Side-chain swaps in an antibody against a Clostridiales cytochrome C biogenesis protein

The starting design was an antibody Fv that sat mainly against loops of Cytochrome C biogenesis protein from Clostridiales bacterium. All structures and binding outcomes described here were predicted by computer, and none came from an experiment.

The target sequence, possibly one domain of the protein: MEKYYKVETYLPKEALENIKNGLYANGFGKIGNYDCCLSWYPINSSWRPVDGANPYLGKVGEIEFAPEYKLEFRCEEKDLQLAVKTIKENHPYEEVCINIIPIVVLYI

The starting design: VH: QVQLKQSGAELVRPGASVKLSCKASGYTSTSYYMNWLKKRPGQGLEWIARIKPSDGSTYYNENFKDKATLTAEKSSSNVYMQLSSLTSEDSAVYFCARAPAYHFRGLRTALDVWGTGTTVTVSS VL: DIVMTQSQKFMSTSGGDRVSITCKTSQNVLKALAWFQQKPGQSPKLLIYSASNRHTGVSDRFTGSGSGTEFIFTISYAQSEDLADYFCHQYYSFRTTFGAGTKLELK

Predicted structure:
Amino acid sequence: MEKYYKVETYLPKEALENIKNGLYANGFGKIGNYDCCLSWYPINSSWRPVDGANPYLGKVGEIEFAPEYKLEFRCEEKDLQLAVKTIKENHPYEEVCINIIPIVVLYI
Amino acid sequence: QVQLKQSGAELVRPGASVKLSCKASGYTSTSYYMNWLKKRPGQGLEWIARIKPSDGSTYYNENFKDKATLTAEKSSSNVYMQLSSLTSEDSAVYFCARAPAYHFRGLRTALDVWGTGTTVTVSS
Amino acid sequence: DIVMTQSQKFMSTSGGDRVSITCKTSQNVLKALAWFQQKPGQSPKLLIYSASNRHTGVSDRFTGSGSGTEFIFTISYAQSEDLADYFCHQYYSFRTTFGAGTKLELK
Repeated sequence: MEKYYKVETYLPKEALENIKNGLYANGFGKIGNYDCCLSWYPINSSWRPVDGANPYLGKVGEIEFAPEYKLEFRCEEKDLQLAVKTIKENHPYEEVCINIIPIVVLYI
Repeated sequence: QVQLKQSGAELVRPGASVKLSCKASGYTSTSYYMNWLKKRPGQGLEWIARIKPSDGSTYYNENFKDKATLTAEKSSSNVYMQLSSLTSEDSAVYFCARAPAYHFRGLRTALDVWGTGTTVTVSS
Repeated sequence: DIVMTQSQKFMSTSGGDRVSITCKTSQNVLKALAWFQQKPGQSPKLLIYSASNRHTGVSDRFTGSGSGTEFIFTISYAQSEDLADYFCHQYYSFRTTFGAGTKLELK
């Protein structure tokens, strides 16, 4: 039984095309006889650096806000390593947040 | 004053190993990656690998993963690169250079401070 | 890897002239592009970062421009102290790469 995941990551608007093109080049987002099935949308993000953080933006103890994008797609377990590598290689952040969420695919 | 002091020139035989050092001073090393780079005459700089001295984690250029090994000694603010199984192709000037290790939503930055370079000559 | 191309290996100056060096990248690096100066026997010196920002203490004779895949480095009034090797550096990817360099020589 194949295991499926939703892969999602957070990015600045100006990086959207780089990450999309990296994923397109490897044919990620496979659903049946389609690939490159990617979805993205604008989001508002917040964060607060705490003791031990080395923040690029903001100060320890203060909540920061920024507009960003979220990009997501379906990925089979066997392709996760390459998907994560592809996202990191095309992502401008030093530390990239990637969530890998198990999903159930239902045939109705 | 931020400084990266590198060990002196090395003359070594083919097949041997050499360990190069880079001593950091004038800054908080736990907030930076240390990178190693190779420069041969007539060629551009090649990035070898980086290490995060705070936890010892490393990331290697695939072309150098069987050639170079990075370690860090936090107590002395030293970073080391061992080069193994030396050949004439390993004769070069090797630089260490730092970049900030920003967390979470941090952009990567240029290599802002470089060491003085260590010349390695591999001869029979 | 992101290929960095500097089409001219050598450039000549008579002094006082404007010198421009182009760096092309094989993929979009946004503004994550730096320019270095290296003189014989010395470490590379960072001149420009983020495509157009001068590093601390760098003369305003040095400028950078561009984004994405094409970048230009300019010396507005070349002087004898500017005779050196100049190379671009992309840090968009953690597999950072460098141009082969352009040597500025006196004619």

Binder residues are marked HC for the heavy chain or LC for the light chain, and unmarked residues belong to the target. Numbering runs sequentially along each chain and follows no antibody scheme.

CDR-H3 made most of the contacts. HC Y102 lay across target N54, P55 and Y56, HC F104 rested on W47, and HC R105 formed a salt bridge with E68. HC L107 nestled against Y56, P92 and Y93, while HC R108 hydrogen-bonded to the backbone from H91 to Y93. From the other heavy-chain loops, HC Y33 leaned on E94 and HC R50 paired with its charge. On the light chain, LC L30 met E14, and LC Y92 fitted against N18 and the stretch from N90 to P92. Each step began from the working design, meaning the best one found up to then.

The first step combined HC A99R and HC P100R, and the modelled interface improved. The alanine had made no stable target contact, whereas HC R99 formed a salt bridge with E94. The proline had only grazed E94, whereas HC R100 hydrogen-bonded to N54. These gains apparently outweighed the loss of the HC R50 bridge to E94 and of hydrogen bonds from HC S31 to N54 and HC R105 to S45. This step could not divide the credit, and both swaps entered the working design.

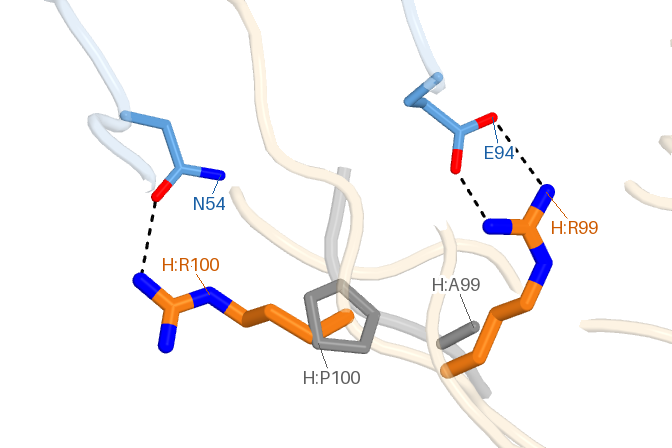
HC A99R and HC P100R are shown with N54 and E94, with old side chains gray, new ones orange and target residues blue. These views use one predicted model apiece and draw its polar contacts as dashes; only those that persist from model to model count as bonds in the text.

HC R99M together with HC H103P came out behind in the prediction. Neutral methionine hardly reached E94, although HC R50 and HC R108 now formed salt bridges with it. Proline kept the histidine's contact with E95 but lost its packing against A53 and N54 and its hydrogen bonds to the N54 backbone. Either swap could have been responsible, and neither was kept.

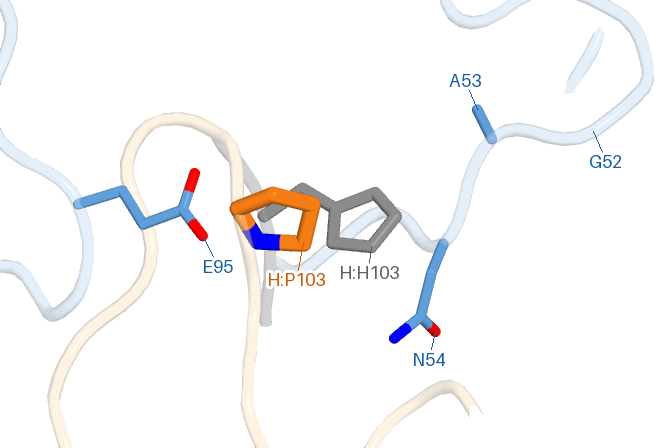
HC H103P is shown with target G52, A53, N54 and E95.

The next step paired HC L107V with LC Y92L, and predicted binding was much weaker. No reliable pose emerged, so the new contacts could not be read. Valine is shorter than the leucine that had reached Y56, P92 and Y93, and a leucine side chain cannot make the tyrosine's hydrogen bonds to N18 and N90, but these were only possible explanations.

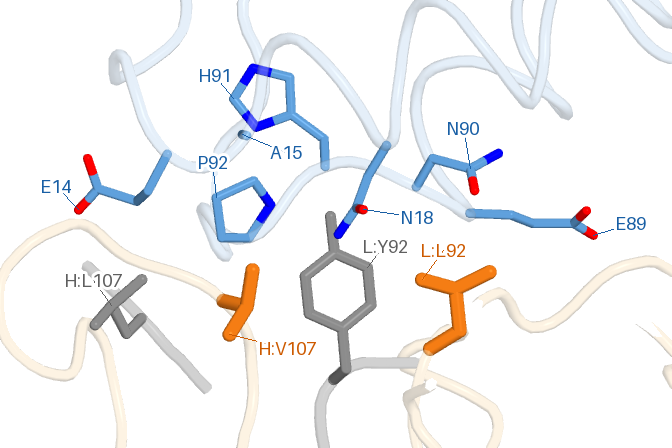
LC Y92L and HC L107V appear with target E14, A15, N18 and E89 through P92.

With HC H103K and HC G106N, the modelled interface deteriorated sharply. Lysine gave up the histidine's hold on A53 and N54 and merely brushed E95. Asparagine preserved the glycine's backbone hydrogen bond with E94 and added a bond to the Y56 backbone. An extra hydrogen bond was thus no guarantee of a better design, and the pair was dropped.

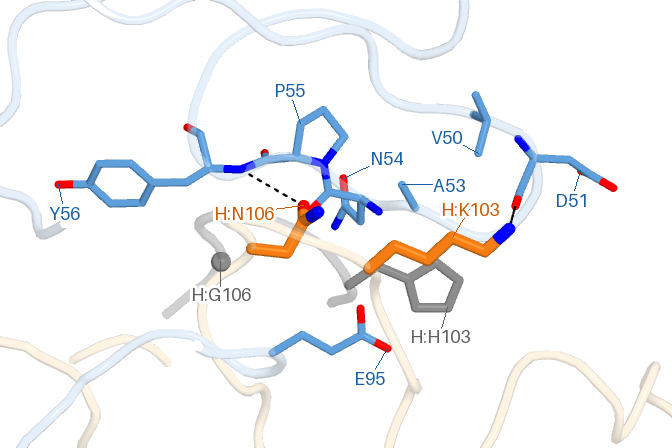
HC G106N and HC H103K are drawn near target A53, N54, P55, Y56 and E95.

HC L107Y, made alone, was predicted to be advantageous. Tyrosine retained the leucine's contacts with Y56, P92 and Y93, extended to P12 and hydrogen-bonded to E14. Nearby, LC L30 gained contact with P92. A patch of prolines and aromatic rings with an acid at its edge plausibly suited a flat ring tipped with a hydroxyl. The swap joined the two arginines in the working design.

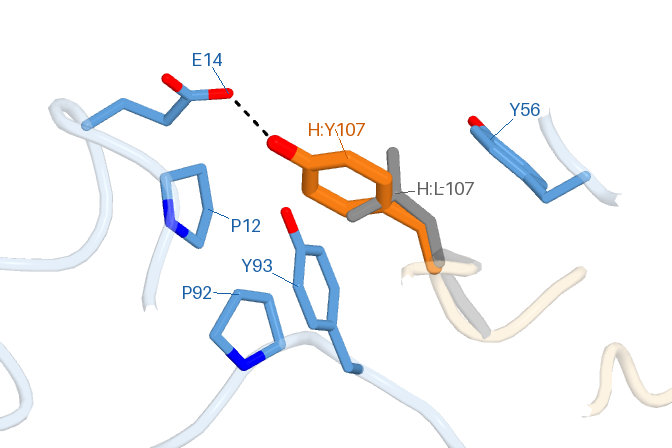
HC L107Y is shown among target P12, E14, Y56, P92 and Y93.

HC Y102L came out far behind in the prediction. Tyrosine had spanned N54, P55 and Y56, while leucine reached only Y56. Hydrogen bonds gained by HC H103 to N54 and by HC F104 to E95 did not compensate. This suggested that the loop needed a broad ring over it, beyond simple hydrophobicity, and the tyrosine stayed.

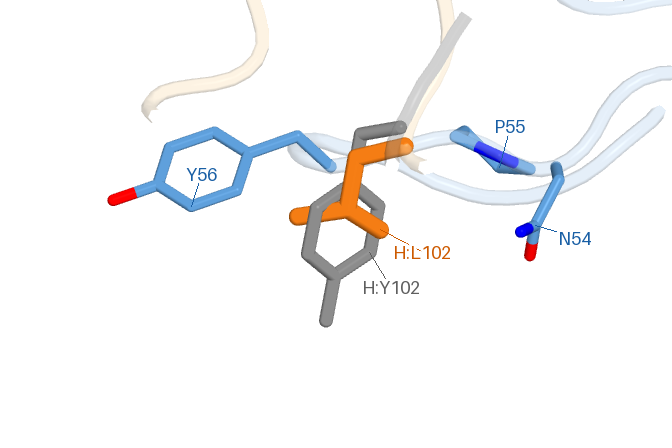
HC Y102L appears beside target N54, P55 and Y56.

HC R99P was predicted to be very damaging. The salt bridge to E94 gave way to a glancing contact, and the neighbouring HC R100 and HC A101 lost their hydrogen bonds to N54. Proline restricts the backbone, so it may have distorted the loop as well as removing a charge. New bridges from HC R50 to E94 and HC K52 to E95 did not rescue it.

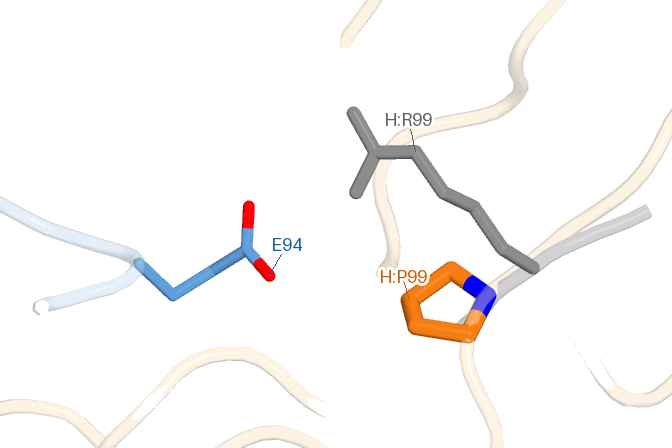
HC R99P is drawn with target E94.

After HC Y102H and HC R108H were introduced together, predicted binding was far weaker. HC H102 touched Y56 but no longer covered N54 or P55, as had happened with leucine. HC H108 kept much of the arginine's backbone bonding and added a hydrogen bond to E94, but lost the one to H91. HC Y107 also slipped off P12. The shorter reach of either histidine could have contributed.

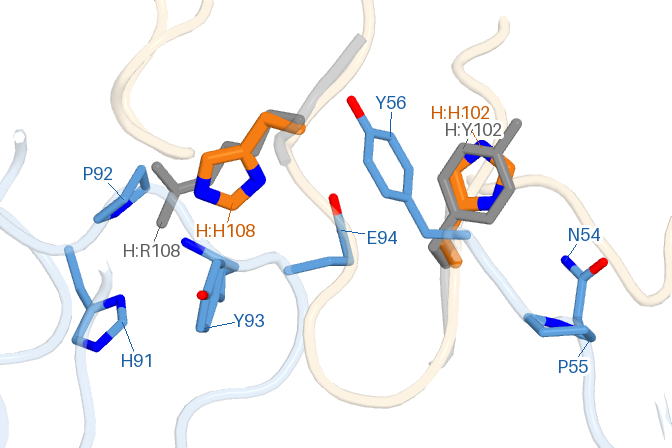
HC R108H and HC Y102H are shown with target N54 through Y56 and H91 through E94.

A step combining HC R99Y and HC G106W made the modelled interface deteriorate severely. Tyrosine lay against E94 and hydrogen-bonded to it, but offered no opposite charge. Tryptophan kept the backbone bond to E94 and settled on Y56 and L57, while HC Y107 lost Y56 and HC Y102 lost N54. The large ring may have crowded its neighbours, though its effect could not be separated from the loss of the arginine.

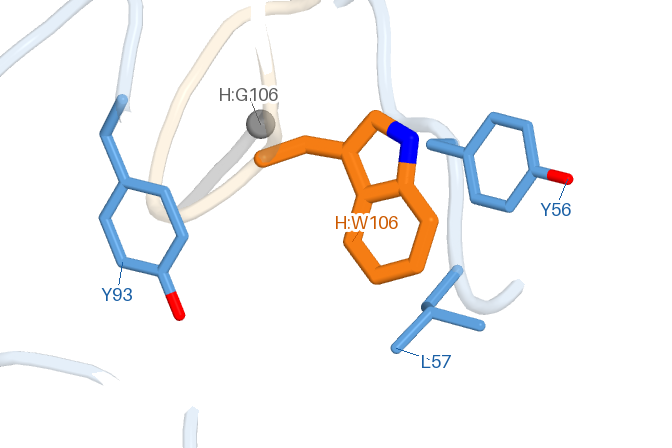
HC G106W appears with target Y56, L57 and Y93.

HC Y102E was predicted to be strongly damaging. Glutamate shifted toward A53 and N54 and bonded to the N54 backbone, giving up P55 and Y56. The adjacent residues rearranged, with HC A101 losing its contacts to N54 and E94. Like leucine and histidine, glutamate failed to span the tyrosine's whole footprint, which was the likeliest common fault.

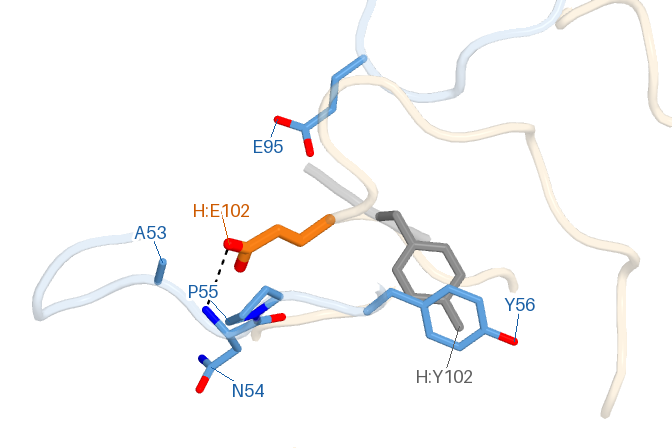
HC Y102E is shown near target A53, N54, P55, Y56 and E95.

In CDR-H1, HC Y33P left predicted binding weaker. The ring had rested against E94, which proline scarcely touched. HC R50 gained salt bridges to E94 and E95, and HC K52 gained one to E95, but HC R100 and HC A101 lost their hydrogen bonds to N54. The tyrosine may therefore have helped seat CDR-H3, and it was retained.

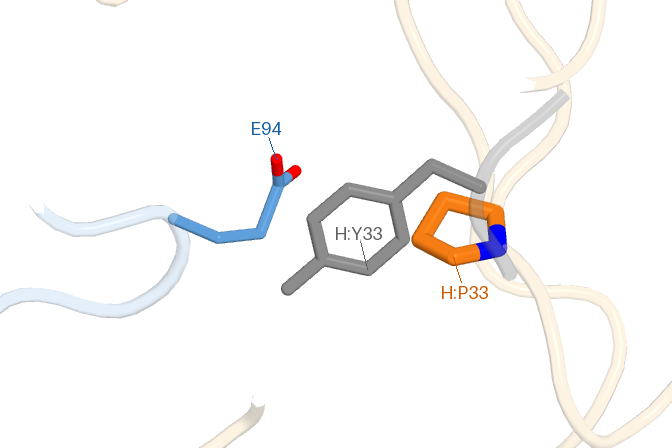
HC Y33P is drawn with target E94, with the old binder laid onto the new pose.

HC F104H with HC Y107M came out well behind the working design in the prediction. Histidine still met W47 and gained a backbone hydrogen bond to E95. Methionine held Y56, P92 and Y93 but lacked the tyrosine's contact with P12 and its bond to E14. That loss probably mattered, although the smaller, more polar ring against W47 may have added to the large setback.

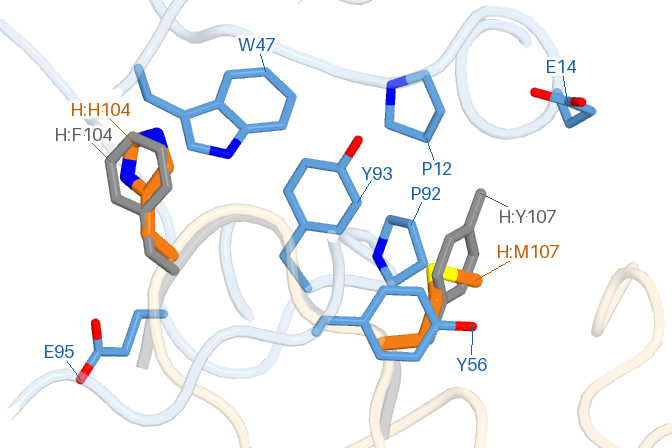
HC Y107M and HC F104H appear with target P12, E14, W47, Y56, P92, Y93 and E95.

With HC Y107I alone, the modelled interface deteriorated. Isoleucine reached only Y56 and Y93, giving up P12, P92 and the hydrogen bond to E14, and LC L30 lost P92 as well. Leucine, methionine and isoleucine had all missed P12 and E14, supporting the idea that this site rewarded tyrosine's long ring and polar tip.

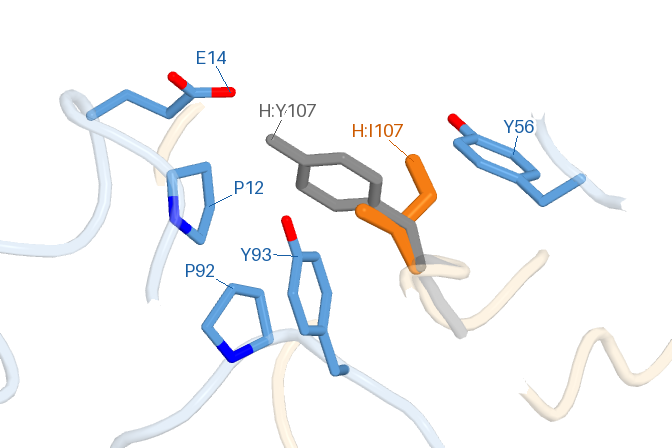
HC Y107I is shown among target P12, E14, Y56, P92 and Y93.

The pairing of HC R99G and LC L30F was predicted to be highly damaging. Glycine made no lasting contact with the target, and HC R50 took over the bridge to E94, as it had with every other replacement of HC R99. Phenylalanine stayed against E14 but lost the leucine's contact with P92. The missing arginine fitted the earlier pattern, but the phenylalanine's share remained unknown.

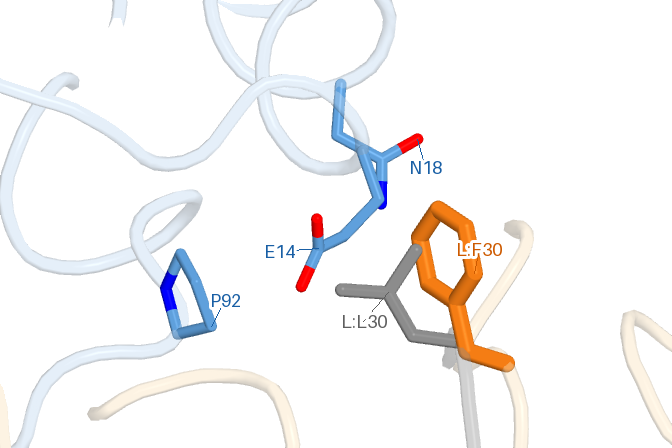
LC L30F is drawn beside target E14, N18 and P92.

HC R108W made predicted binding much weaker. Tryptophan preserved the backbone bonds to P92 and Y93 and still lay against Y93 and E94, but, like histidine, lost the bond to H91. The HC R99 salt bridge also disappeared, even as other binder residues gained hydrogen bonds to E94. The bulky ring seemed to have disturbed the arrangement around that glutamate.

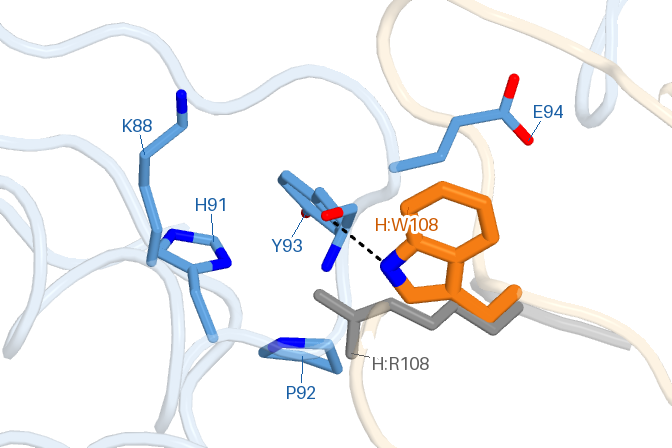
HC R108W appears with target K88, H91, P92, Y93 and E94.

In CDR-L3, LC Y92K came out behind in the prediction. Tyrosine had fitted against N18, N90, H91 and P92, with hydrogen bonds to N18 and the N90 backbone. Lysine only skimmed N18 and the stretch from E89 to H91. A flexible charged chain was apparently a poor substitute for a ring that supplied both packing and a well-placed hydroxyl.

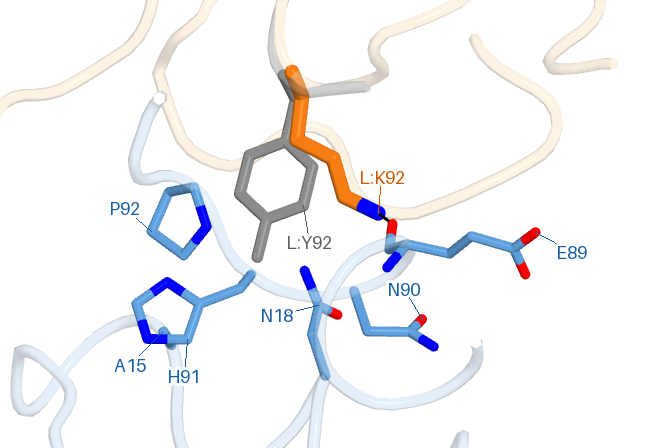
LC Y92K is shown with target A15, N18 and E89 through P92.

HC R100L was predicted to be damaging. Leucine has no polar side-chain group, and the hydrogen bond to N54 dwindled to a faint touch. HC H103 gained bonds to the N54 backbone, while LC L30 lost P92. Because this swap came alone, it suggested that HC R100 contributed in its own right.

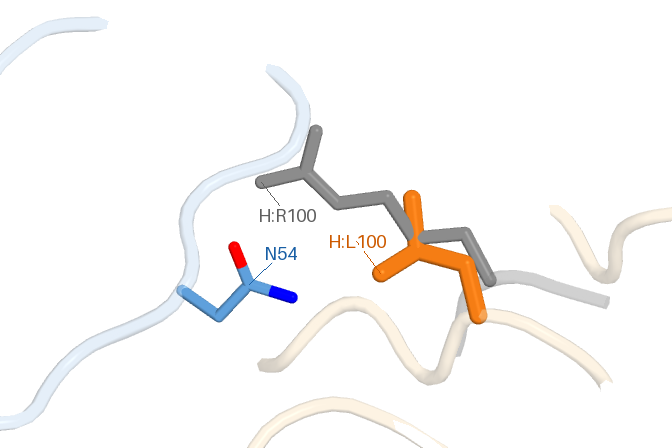
HC R100L is drawn next to target N54.

With LC L30D, the modelled interface deteriorated greatly. Leucine had touched both E14 and P92, whereas aspartate lost P92 and placed a negative charge close to that of E14. Repulsion between the acids was a likely cause, along with the lost nonpolar contact, and the leucine was kept.

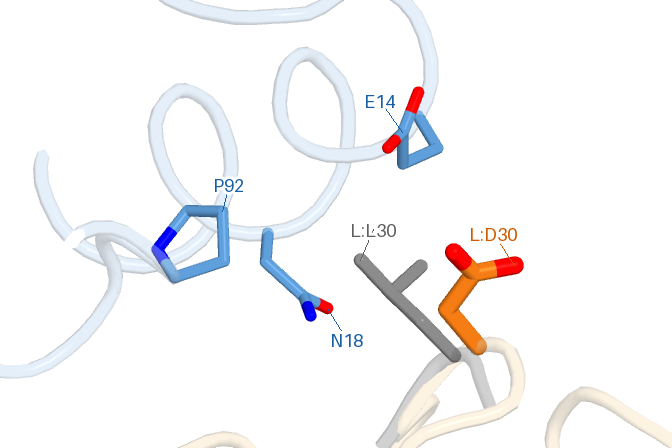
LC L30D appears beside target E14, N18 and P92.

The best design overall carried HC A99R, HC P100R and HC L107Y. It came out far ahead of the starting design in the prediction, and its interface was modelled with confidence.

The final design: VH: QVQLKQSGAELVRPGASVKLSCKASGYTSTSYYMNWLKKRPGQGLEWIARIKPSDGSTYYNENFKDKATLTAEKSSSNVYMQLSSLTSEDSAVYFCARRRAYHFRGYRTALDVWGTGTTVTVSS VL: DIVMTQSQKFMSTSGGDRVSITCKTSQNVLKALAWFQQKPGQSPKLLIYSASNRHTGVSDRFTGSGSGTEFIFTISYAQSEDLADYFCHQYYSFRTTFGAGTKLELK

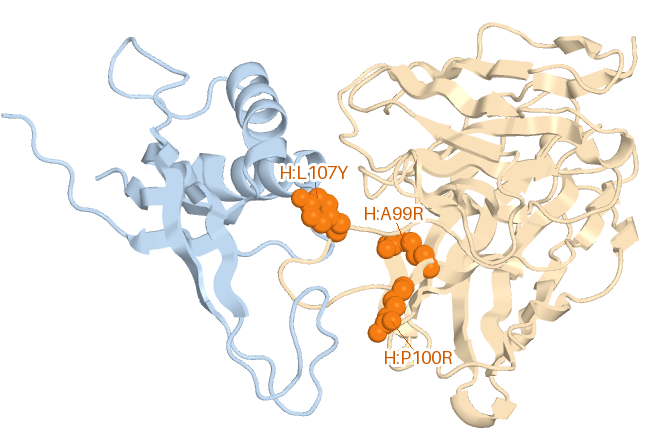
The whole final complex is shown with the target pale blue, the binder pale orange and the side chains that differ from the start as orange spheres.

Against this target, the predictions favored a CDR-H3 that gripped both the N54 to Y56 loop and the H91 to E95 loop. They preferred arginine at HC 99 to pair with E94, at HC 100 to hydrogen-bond to N54, and at HC 108 to reach the H91 backbone. They preferred tyrosine at HC 102 to cover N54 through Y56, at HC 107 to fill the proline and aromatic patch while bonding to E14, and at LC 92 to link N18 with N90. HC Y33 against E94 and a nonpolar LC L30 beside E14 and P92 supported these contacts. HC H103, HC F104 and HC G106 were changed only in pairs, and HC R105, which kept its bridge to E68, was never changed, so their individual requirements remained open.

The predictions argued against an acid beside E14, proline at HC 33 or HC 99, smaller or non-aromatic replacements for the interface tyrosines, and histidine or tryptophan at HC 108. Once these favored side chains were in place, new hydrogen bonds or salt bridges elsewhere did not make up for removing them.